# Fitting an antibody Fv to a DUF3617 family protein

The site on this DUF3617 family protein from Burkholderiales posed a mixed chemical problem. Hydrophobic side chains on its strands and loops lay among acidic and basic ones, so a binder had to cover greasy surface without stranding the charges beside it. All structures and binding outcomes described here were computed, not measured.

Target sequence: MLISFSYKVVAVALMATFTSVSQAQEVGSLWQLHVQDLKRVTKVEATIRFANDADAESCMAGKWSKIVVEATAVKDEKFFPLAEPLAYKVNQGEVTLGRTQVCDGYLFLSGKSDASDIQGAFNAVSIMGIQRLGYFSLKRVR

Starting Fv: VH: QVQLQESGPGLVKPSQTLSLTCSFSGFSDSKRSLVLGWIRQPSGKGLEWLAHILYNDKTAYNPSLKSRLTISKDTSKNQVSLKITSVTAADTAVYFCAHLNMLYFPIDYWGQGTLVTVSS VL: DIQMTQSTSSLSASVGDRVTITCRASQSIDGFLNWYQQKPGKAVKLLIYYADRLQSGVPSRFSGSGSGTDYTLTISSLQQEDFATYFCQQSQSFPLTFGQGTKLEIK

Modelled complex:
Amino acid sequence: MLISFSYKVVAVALMATFTSVSQAQEVGSLWQLHVQDLKRVTKVEATIRFANDADAESCMAGKWSKIVVEATAVKDEKFFPLAEPLAYKVNQGEVTLGRTQVCDGYLFLSGKSDASDIQGAFNAVSIMGIQRLGYFSLKRVR
Amino acid sequence: QVQLQESGPGLVKPSQTLSLTCSFSGFSDSKRSLVLGWIRQPSGKGLEWLAHILYNDKTAYNPSLKSRLTISKDTSKNQVSLKITSVTAADTAVYFCAHLNMLYFPIDYWGQGTLVTVSS
Amino acid sequence: DIQMTQSTSSLSASVGDRVTITCRASQSIDGFLNWYQQKPGKAVKLLIYYADRLQSGVPSRFSGSGSGTDYTLTISSLQQEDFATYFCQQSQSFPLTFGQGTKLEIK
């Protein structure tokens, strides 16, 4: 009696359901951050978490939530300051991540969310203007 | 509810100093988001940005008017003020108090405006 | 200074029409452009920021587009309450500068 071919490989075809998340996929989730200069050279690489804590300080109006830096692989604090308190806001699918303590010289990342990917611009704002410094990406880890 | 209310003299004589005050209320708890300024609109003309002041009292002025402008803020009274020295008929305009969002510098809240006429 | 030009000073349209208002900058402003609505006797309202971002509380019939020097505000189906003057403003470089306005009149 040969039973060697009785094993059915049940492919779990539900991977899409684990990656298909609601509007809150940024909240509480873990992301790989790359912050790049204008030549798209990565200057900062870190794993960050979008915390549920909606009482973060911010340079900008509205409700902001805390960012937790979980790990860093590449850091350049003069380019983008991971050691400073950071906050994020989601508005109509746009994610903004910025510093909280220095508002003349306000560094921020802004881009529209796609289910597991956020890409956009890295800008600085001072009392006298806005300057593009580079680009960023966030890719969902878990 | 965010509110901005201008108060001004209505009529000012040439060569005098124009003083404007704006009372503000209803802003969020974030002190660092408080960026207030002034915009004017002469009759039948476009809008002109004049000045703004940050939460830490740093100021920016329109270079074409800088020598005549002073912006100040009194947070204990929830007021921002503008002075324009040595006024002429060219300073006749509706003056708006404004809140600026430093993300892309839109004016996200405007006062109703107050007309100031410079006339002998 | 960056000059902002709204070449059309007045535009007539009917309720239900698709309306497009244009704004041109004297140099590239890299999407740092905002749109405002001004009605007589009412406070000016922000509609669109950063070229195509809809301000909270603004109806979805309003949209913005453009890049470089050329930008547009579109009202997809004109309503009676949309009778107003519309201004663009650039924030690429200080001083902040505004277009001269486009008055939208309903036929």
């Amino acid at each position: 009696m040969l039973i060697s071919f009785s094993y059915k490989v049940v492919a779990v075809a539900l991977m899409a359901t684990f990656t298909s998340v609601s509007q809150a996929q940024e909240v509480g989730s873990l992301w790989q951050l790359h912050v790049q200069d204008l030549k798209r050279v990565t200057k900062v690489e870190a794993t960050i978490r979008f915390a549920n804590d909606a009482d973060a300080e911010s340079c900008m109006a509205g409700k902001w939530s805390k960012i937790v830096v979980e790990a860093t692989a590449v850091k350049d604090e003069k380019f983008f300051p991971l050691a400073e308190p950071l906050a994020y806001k989601v508005n109509q699918g746009e994610v903004t991540l910025g510093r909280t303590q220095v508002c003349d010289g306000y560094l921020f990342l802004s881009g529209k969310s796609d289910a597991s990917d956020i890409q956009g611009a890295f800008n600085a704002v001072s009392i006298m203007g806005i300057q593009r410094l580079g680009y960023f990406s966030l890719k969902r880890v878990r | 509810q965010v509110q901005l209310q201008e108060s001004g003299p209505g009529l000012v004589k040439p060569s005098q100093t124009l003083s404007l005050t704006c009372s503000f209320s209803g802003f969020s708890d974030s002190k660092r988001s408080l960026v207030l300024g002034w915009i004017r609109q002469p009759s039948g003309k476009g809008l002109e940005w004049l000045a703004h002041i940050l939460y830490n009292d740093k100021t920016a002025y329109n270079p074409s008017l800088k020598s005549r402008l002073t912006i100040s803020k009194d947070t204990s009274k929830n007021q921002v003020s503008l002075k324009i020295t040595s006024v002429t008929a060219a300073d006749t305009a509706v003056y708006f108090c404004a809140h600026l969002n430093m993300l892309y510098f839109p004016i996200d809240y405007w006062g109703q405006g107050t007309l100031v006429t410079v006339s002998s | 200074d960056i000059q902002m030009t709204q070449s059309t000073s007045s535009l007539s349209a009917s309720v239900g029409d698709r309306v497009t208002i244009t704004c041109r900058a004297s140099q590239s402003i890299d999407g740092f452009l905002n749109w405002y609505q001004q009605k007589p006797g009412k406070a000016v309202k922000l509609l669109i920021y950063y070229a195509d971002r809809l301000q909270s509380g603004v109806p979805s019939r309003f949209s913005g587009s453009g890049s470089g020097t050329d930008y547009t505000l579109t009202i997809s189906s004109l309503q009676q309450e949309d009778f107003a003057t519309y201004f663009c403003q650039q924030s690429q470089s200080f001083p902040l500068t505004f277009g001269q306005g486009t008055k939208l009149e309903i036929k």

Numbering is sequential along each chain and follows no antibody scheme. Each round was compared with its parent, the best design up to that point.

## Round 1: heavy-chain Ser30Arg

The bottom line on Ser30Arg was essentially unchanged predicted binding. In CDR-H1, serine had hydrogen-bonded to the backbone of target Ser58. Arginine bonded to the backbone of target Ala56 instead and lay against Glu57, which looked like an even trade. The parent was kept.

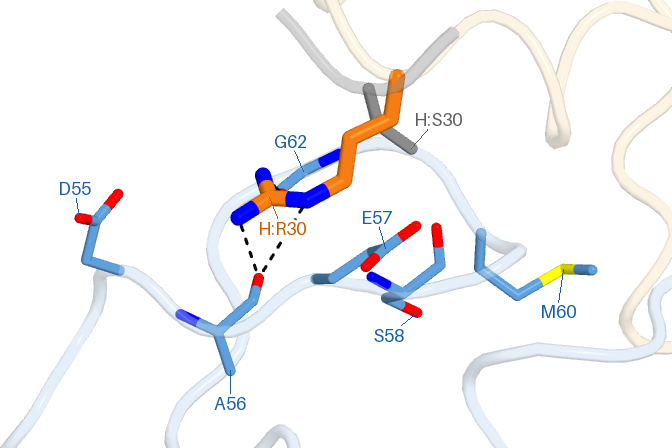
Heavy-chain Ser30Arg, with the old side chain gray, the new one orange, and target residues including Ala56, Glu57 and Ser58 blue. Dashes in these pictures mark polar contacts in a single prediction; a bond that most other predictions lack is treated as absent in the text.

## Round 2: light-chain Tyr50Trp

What Tyr50Trp produced was weaker predicted binding. The CDR-L2 tyrosine had only grazed target Arg132. The tryptophan variant could not be placed reliably, so contacts did not explain the loss. Tyrosine stayed.

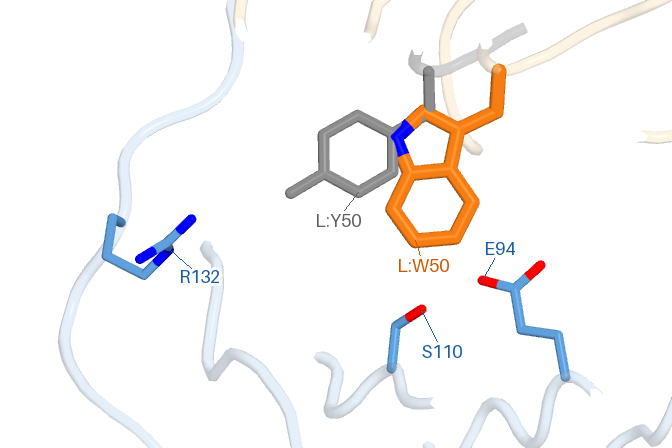
Light-chain Tyr50Trp beside target Glu94, Ser110 and Arg132.

## Round 3: heavy-chain Leu54Ser + light-chain Ser91Asn

For binding to the target, Leu54Ser + Ser91Asn was predicted to be favorable. In CDR-H2, leucine had rested against target Asp104 and Ile127, whereas serine touched only Ile127. In CDR-L3, asparagine brushed target Ile130 as lightly as serine had.

Withdrawing a hydrophobic group from a carboxylate may have helped, but neither change was tested alone, and some contacts elsewhere disappeared. The pair was carried forward as the new parent.

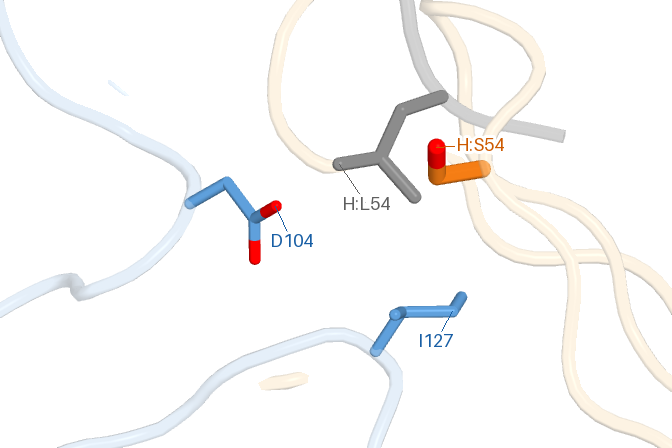
Heavy-chain Leu54Ser with target Asp104 and Ile127.

## Round 4: heavy-chain Asp29Ser

On balance, Asp29Ser left modelled binding about where it was. This CDR-H1 aspartate had skimmed target Ala61 and Gly62, and serine found no lasting contact, as suited a peripheral position. The salt bridge from heavy-chain Arg32 to target Glu57 also vanished at little apparent cost. The change was not kept.

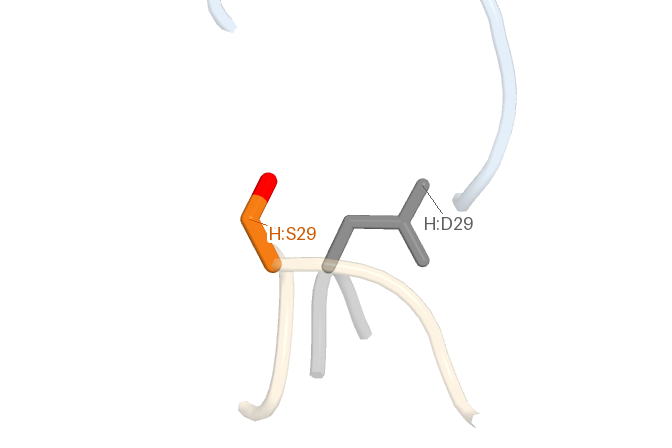
Heavy-chain Asp29Ser, with the old binder laid onto the new pose and no target residue near enough to draw.

## Round 5: heavy-chain Met102Arg + light-chain Phe94Thr

Together, Met102Arg + Phe94Thr produced weaker computed binding. The CDR-H3 methionine had nestled against target Met60, Val125 and Ser126, and arginine exchanged that packing for a hydrogen bond to the Cys59 backbone. In CDR-L3, threonine kept phenylalanine's contact with target Met128 and added a backbone bond to it, but lost Gly129.

Putting a charge against a largely nonpolar patch was a plausible cause, although the two changes were not separated. Both were dropped.

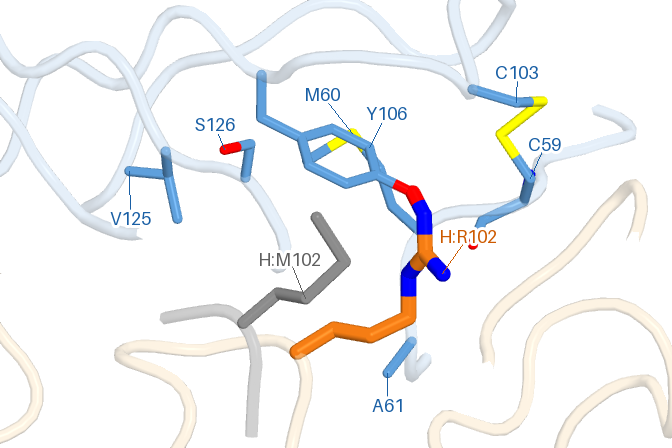
Heavy-chain Met102Arg among target Cys59, Met60, Val125 and Ser126.

## Round 6: heavy-chain Met102Ile

Against this target, Met102Ile was predicted to be roughly neutral. Isoleucine held on to target Met60 and traded Val125 and Ser126 for Tyr106. This suggested that the position could accept another hydrophobic shape. Methionine remained in the parent.

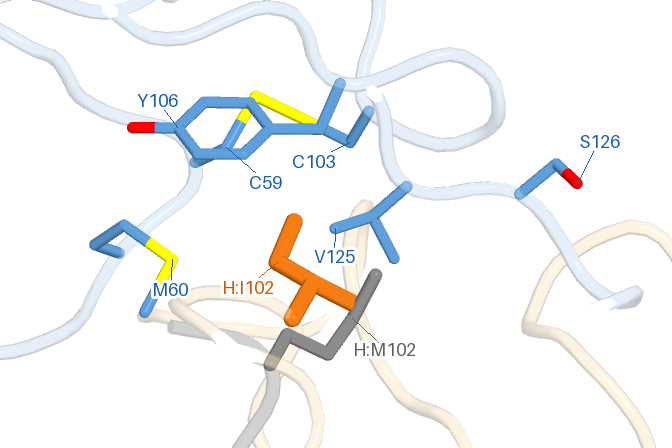
Heavy-chain Met102Ile with target Met60, Tyr106, Val125 and Ser126.

## Round 7: light-chain Arg53Tyr + Asn91Trp

The net result of Arg53Tyr + Asn91Trp was far poorer predicted binding. The CDR-L2 arginine had formed a salt bridge with target Glu94 and leaned on Lys112, while the asparagine had scarcely reached target Ile130. No dependable pose emerged, so lost charge pairing and crowding by the indole were only possible explanations. The parent stood.

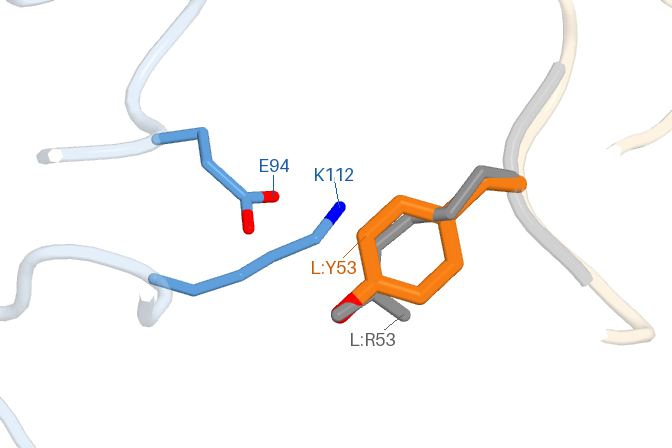
Light-chain Arg53Tyr laid onto the parent's pose, near target Glu94 and Lys112.

## Round 8: heavy-chain Ser54Leu + Leu103Arg

What Ser54Leu + Leu103Arg gave was much weaker modelled binding. Serine had touched target Ile127, and the CDR-H3 leucine had covered target Met60, Thr96 and Phe108. The variant's placement was uncertain. Arginine probably suited that hydrophobic surface badly, but restoring leucine at heavy-chain position 54 may also have contributed. Neither was retained.

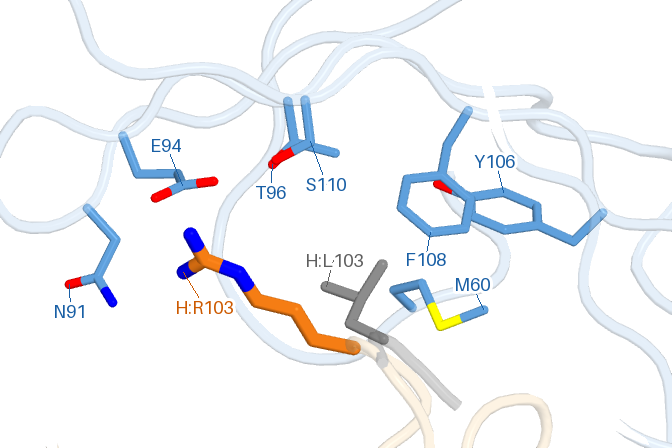
Heavy-chain Leu103Arg laid onto the parent's pose, with target Met60, Thr96 and Phe108.

## Round 9: heavy-chain Asn56Ser

For predicted binding, Asn56Ser was strongly favorable. The CDR-H2 asparagine had made no steady contact, whereas serine hydrogen-bonded to target Asp104. Its short hydroxyl side chain seemed well placed to donate to the carboxylate.

The gain may also have reflected a wider settling of the interface. Heavy-chain Ser30 now met target Cys59, heavy-chain Met102 reached target Asp104, and light-chain Asn91 paired backbone to backbone with target Ile130, although heavy-chain Ser33 left target Met60. This variant became the parent.

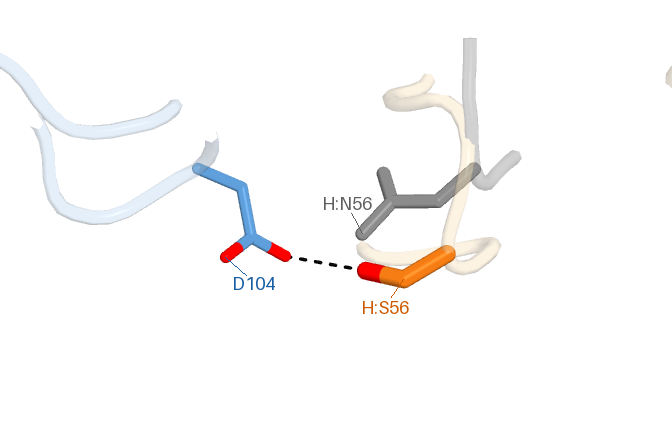
Heavy-chain Asn56Ser beside target Asp104.

## Round 10: heavy-chain Ile53Phe + Tyr104Arg + light-chain Asp30Tyr

The verdict on these three changes was far poorer computed binding. The CDR-H3 tyrosine had hydrogen-bonded to target Glu94 and Ser110 while lying against Phe108. Light-chain Asp30 had made a backbone hydrogen bond to target Arg132, and heavy-chain Ile53 had hardly met target Ile127.

The variant had no trustworthy pose. Losing tyrosine's combination of ring and hydroxyl was a reasonable suspect, though untested alone. All three were discarded.

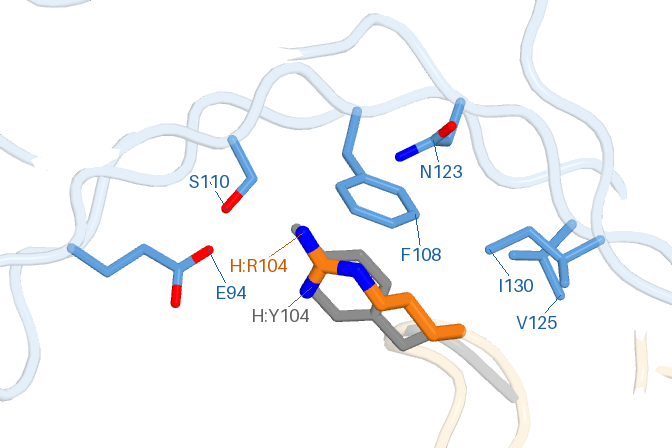
Heavy-chain Tyr104Arg laid onto the parent's pose, near target Glu94, Phe108 and Ser110.

## Round 11: heavy-chain Arg32Tyr + His52Leu + Tyr55Asn

This combination produced much weaker predicted binding. The CDR-H1 arginine had paired with target Glu57, hydrogen-bonded to the backbones of Thr100 and Gln101, and rested on Cys103. Tyrosine merely brushed target Cys59. In CDR-H2, leucine preserved histidine's packing against target Ile127 but lost the bond to its backbone. Heavy-chain position 55 had no stable contact either way.

The missing hydrogen bonds to the target's loops offered the likeliest explanation, without singling out one change. The parent was kept.

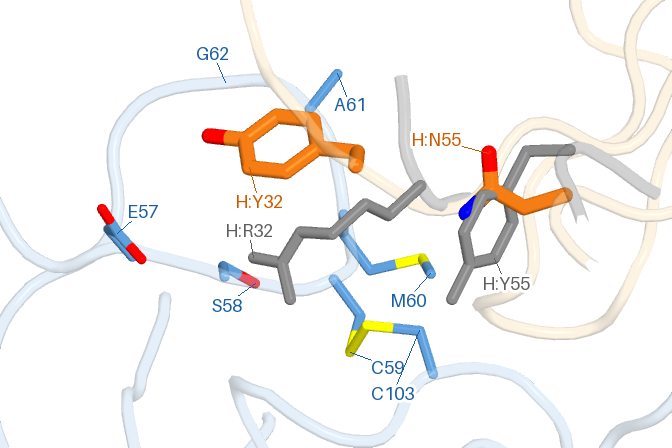
Heavy-chain Arg32Tyr + Tyr55Asn with target Glu57, Cys59 and Cys103.

## Round 12: heavy-chain Arg32Ile + Ala60Tyr + light-chain Phe94Thr

Toward the target, this set was predicted to be strongly unfavorable. Isoleucine lacked the charge and donors with which arginine had engaged target Glu57, Thr100 and Gln101. Tyrosine added bulk where the CDR-H2 alanine had met target Ile127, and threonine removed the ring beside target Met128. Any of these could have mattered, and the variant could not be positioned well enough to tell. None was carried forward.

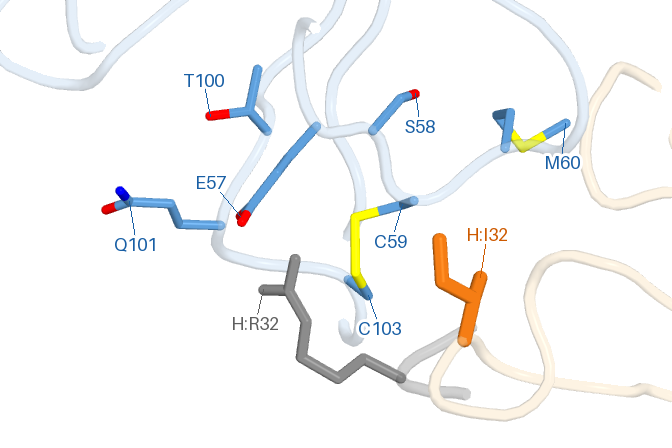
Heavy-chain Arg32Ile near target Glu57, Thr100, Gln101 and Cys103.

## Round 13: light-chain Phe32Met + Gln92Tyr + Phe94Val

The bottom line on this trio was improved predicted binding. In CDR-L1, methionine kept phenylalanine's contacts with target Ile130, Gln131 and Arg132 but released Asn123, which gained a hydrogen bond from light-chain Tyr50. In CDR-L3, where glutamine had grazed target Ile130, tyrosine lay against Gln131 and made a backbone hydrogen bond to it. Valine retained contact with target Met128 and added backbone pairing.

The light chain appeared to fit this stretch of the target more closely, though no single change could be credited. All three entered the parent.

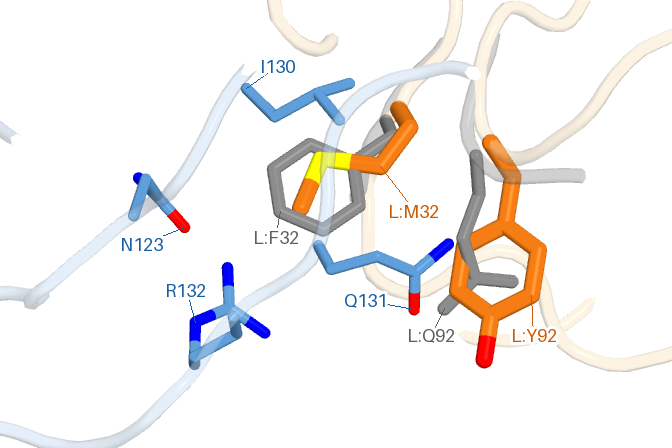
Light-chain Phe32Met + Gln92Tyr with target Asn123, Ile130, Gln131 and Arg132.

## Round 14: light-chain Asn91Thr

What Asn91Thr produced was far weaker modelled binding. The backbone bond to target Ile130 survived, but light-chain Met32 lost target Arg132, and light-chain Tyr92 lost its bond to target Gln131. Target Asp104 gained a hydrogen bond from heavy-chain Ser54 while losing its salt bridge with heavy-chain Lys58. Branching close to the backbone may have shifted the loop and its neighbors. Asparagine stayed.

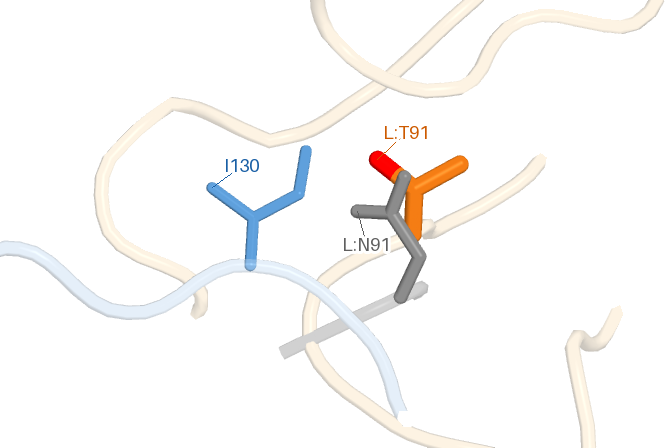
Light-chain Asn91Thr beside target Ile130.

## Round 15: light-chain Asn91Ile

For computed binding, Asn91Ile was strongly unfavorable. Isoleucine kept the backbone bond and added packing against target Ile130, and other contacts appeared elsewhere. However, light-chain Met32 again lost target Arg132, and target Asp104 lost both its salt bridge with heavy-chain Lys58 and its contact with heavy-chain Met102. Polar threonine and nonpolar isoleucine fared alike, pointing to their shared β-branching as a possible cause. The parent was retained.

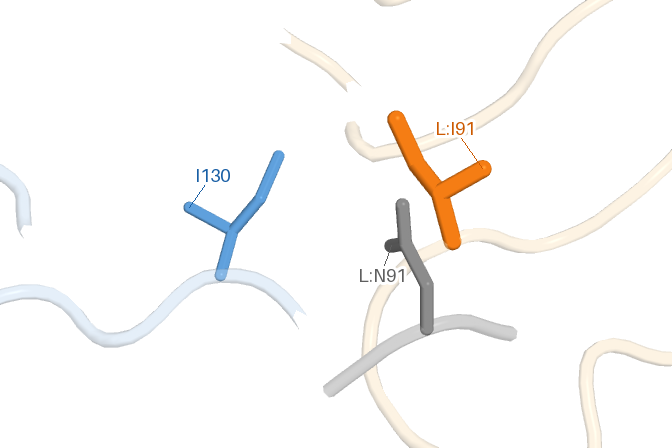
Light-chain Asn91Ile beside target Ile130.

## The resulting design and the target's preferences

The best design came from round 13, with far better predicted binding than the start. It carried heavy-chain Leu54Ser + Asn56Ser and light-chain Phe32Met + Ser91Asn + Gln92Tyr + Phe94Val.

Final Fv: VH: QVQLQESGPGLVKPSQTLSLTCSFSGFSDSKRSLVLGWIRQPSGKGLEWLAHISYSDKTAYNPSLKSRLTISKDTSKNQVSLKITSVTAADTAVYFCAHLNMLYFPIDYWGQGTLVTVSS VL: DIQMTQSTSSLSASVGDRVTITCRASQSIDGMLNWYQQKPGKAVKLLIYYADRLQSGVPSRFSGSGSGTDYTLTISSLQQEDFATYFCQQNYSVPLTFGQGTKLEIK

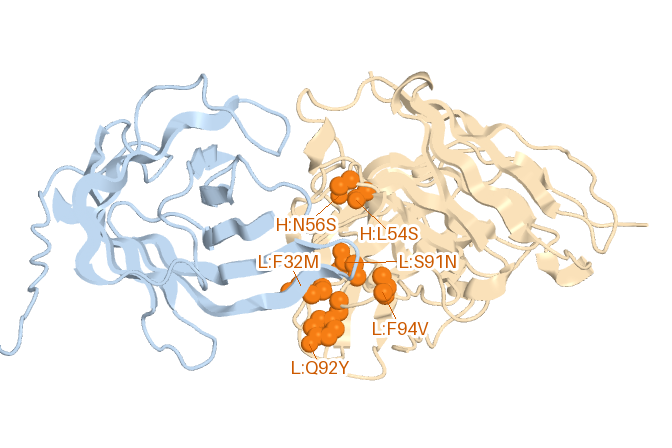
The final complex, with the target pale blue, the binder pale orange, and side chains that differ from the start as orange spheres.

The predictions favored a hydrophobic CDR-H3 over target Met60, Phe108 and Val125: methionine or isoleucine at heavy-chain 102, followed by Leu103, Tyr104 and Phe105, with the tyrosine also bonding to target Glu94 and Ser110. Around it they favored polar heavy-chain partners, namely Arg32 and His52 for the target's loop backbones, and Ser56 and Lys58 for target Asp104. Of these, Ser56 had the clearest individual support.

On the light chain, the favored arrangement ran Asn91, Tyr92 and Val94 along target Met128 to Gln131 through backbone bonds, with Met32 packed alongside. Light-chain Asp30 and Arg53 supplied opposite charges for target Arg132 and Glu94, respectively.

The predictions argued against threonine or isoleucine at light-chain 91 and tryptophan at light-chain 50. With less certainty, because those changes came in groups, they also disfavored replacing heavy-chain Arg32 or putting arginine at heavy-chain positions 102 to 104.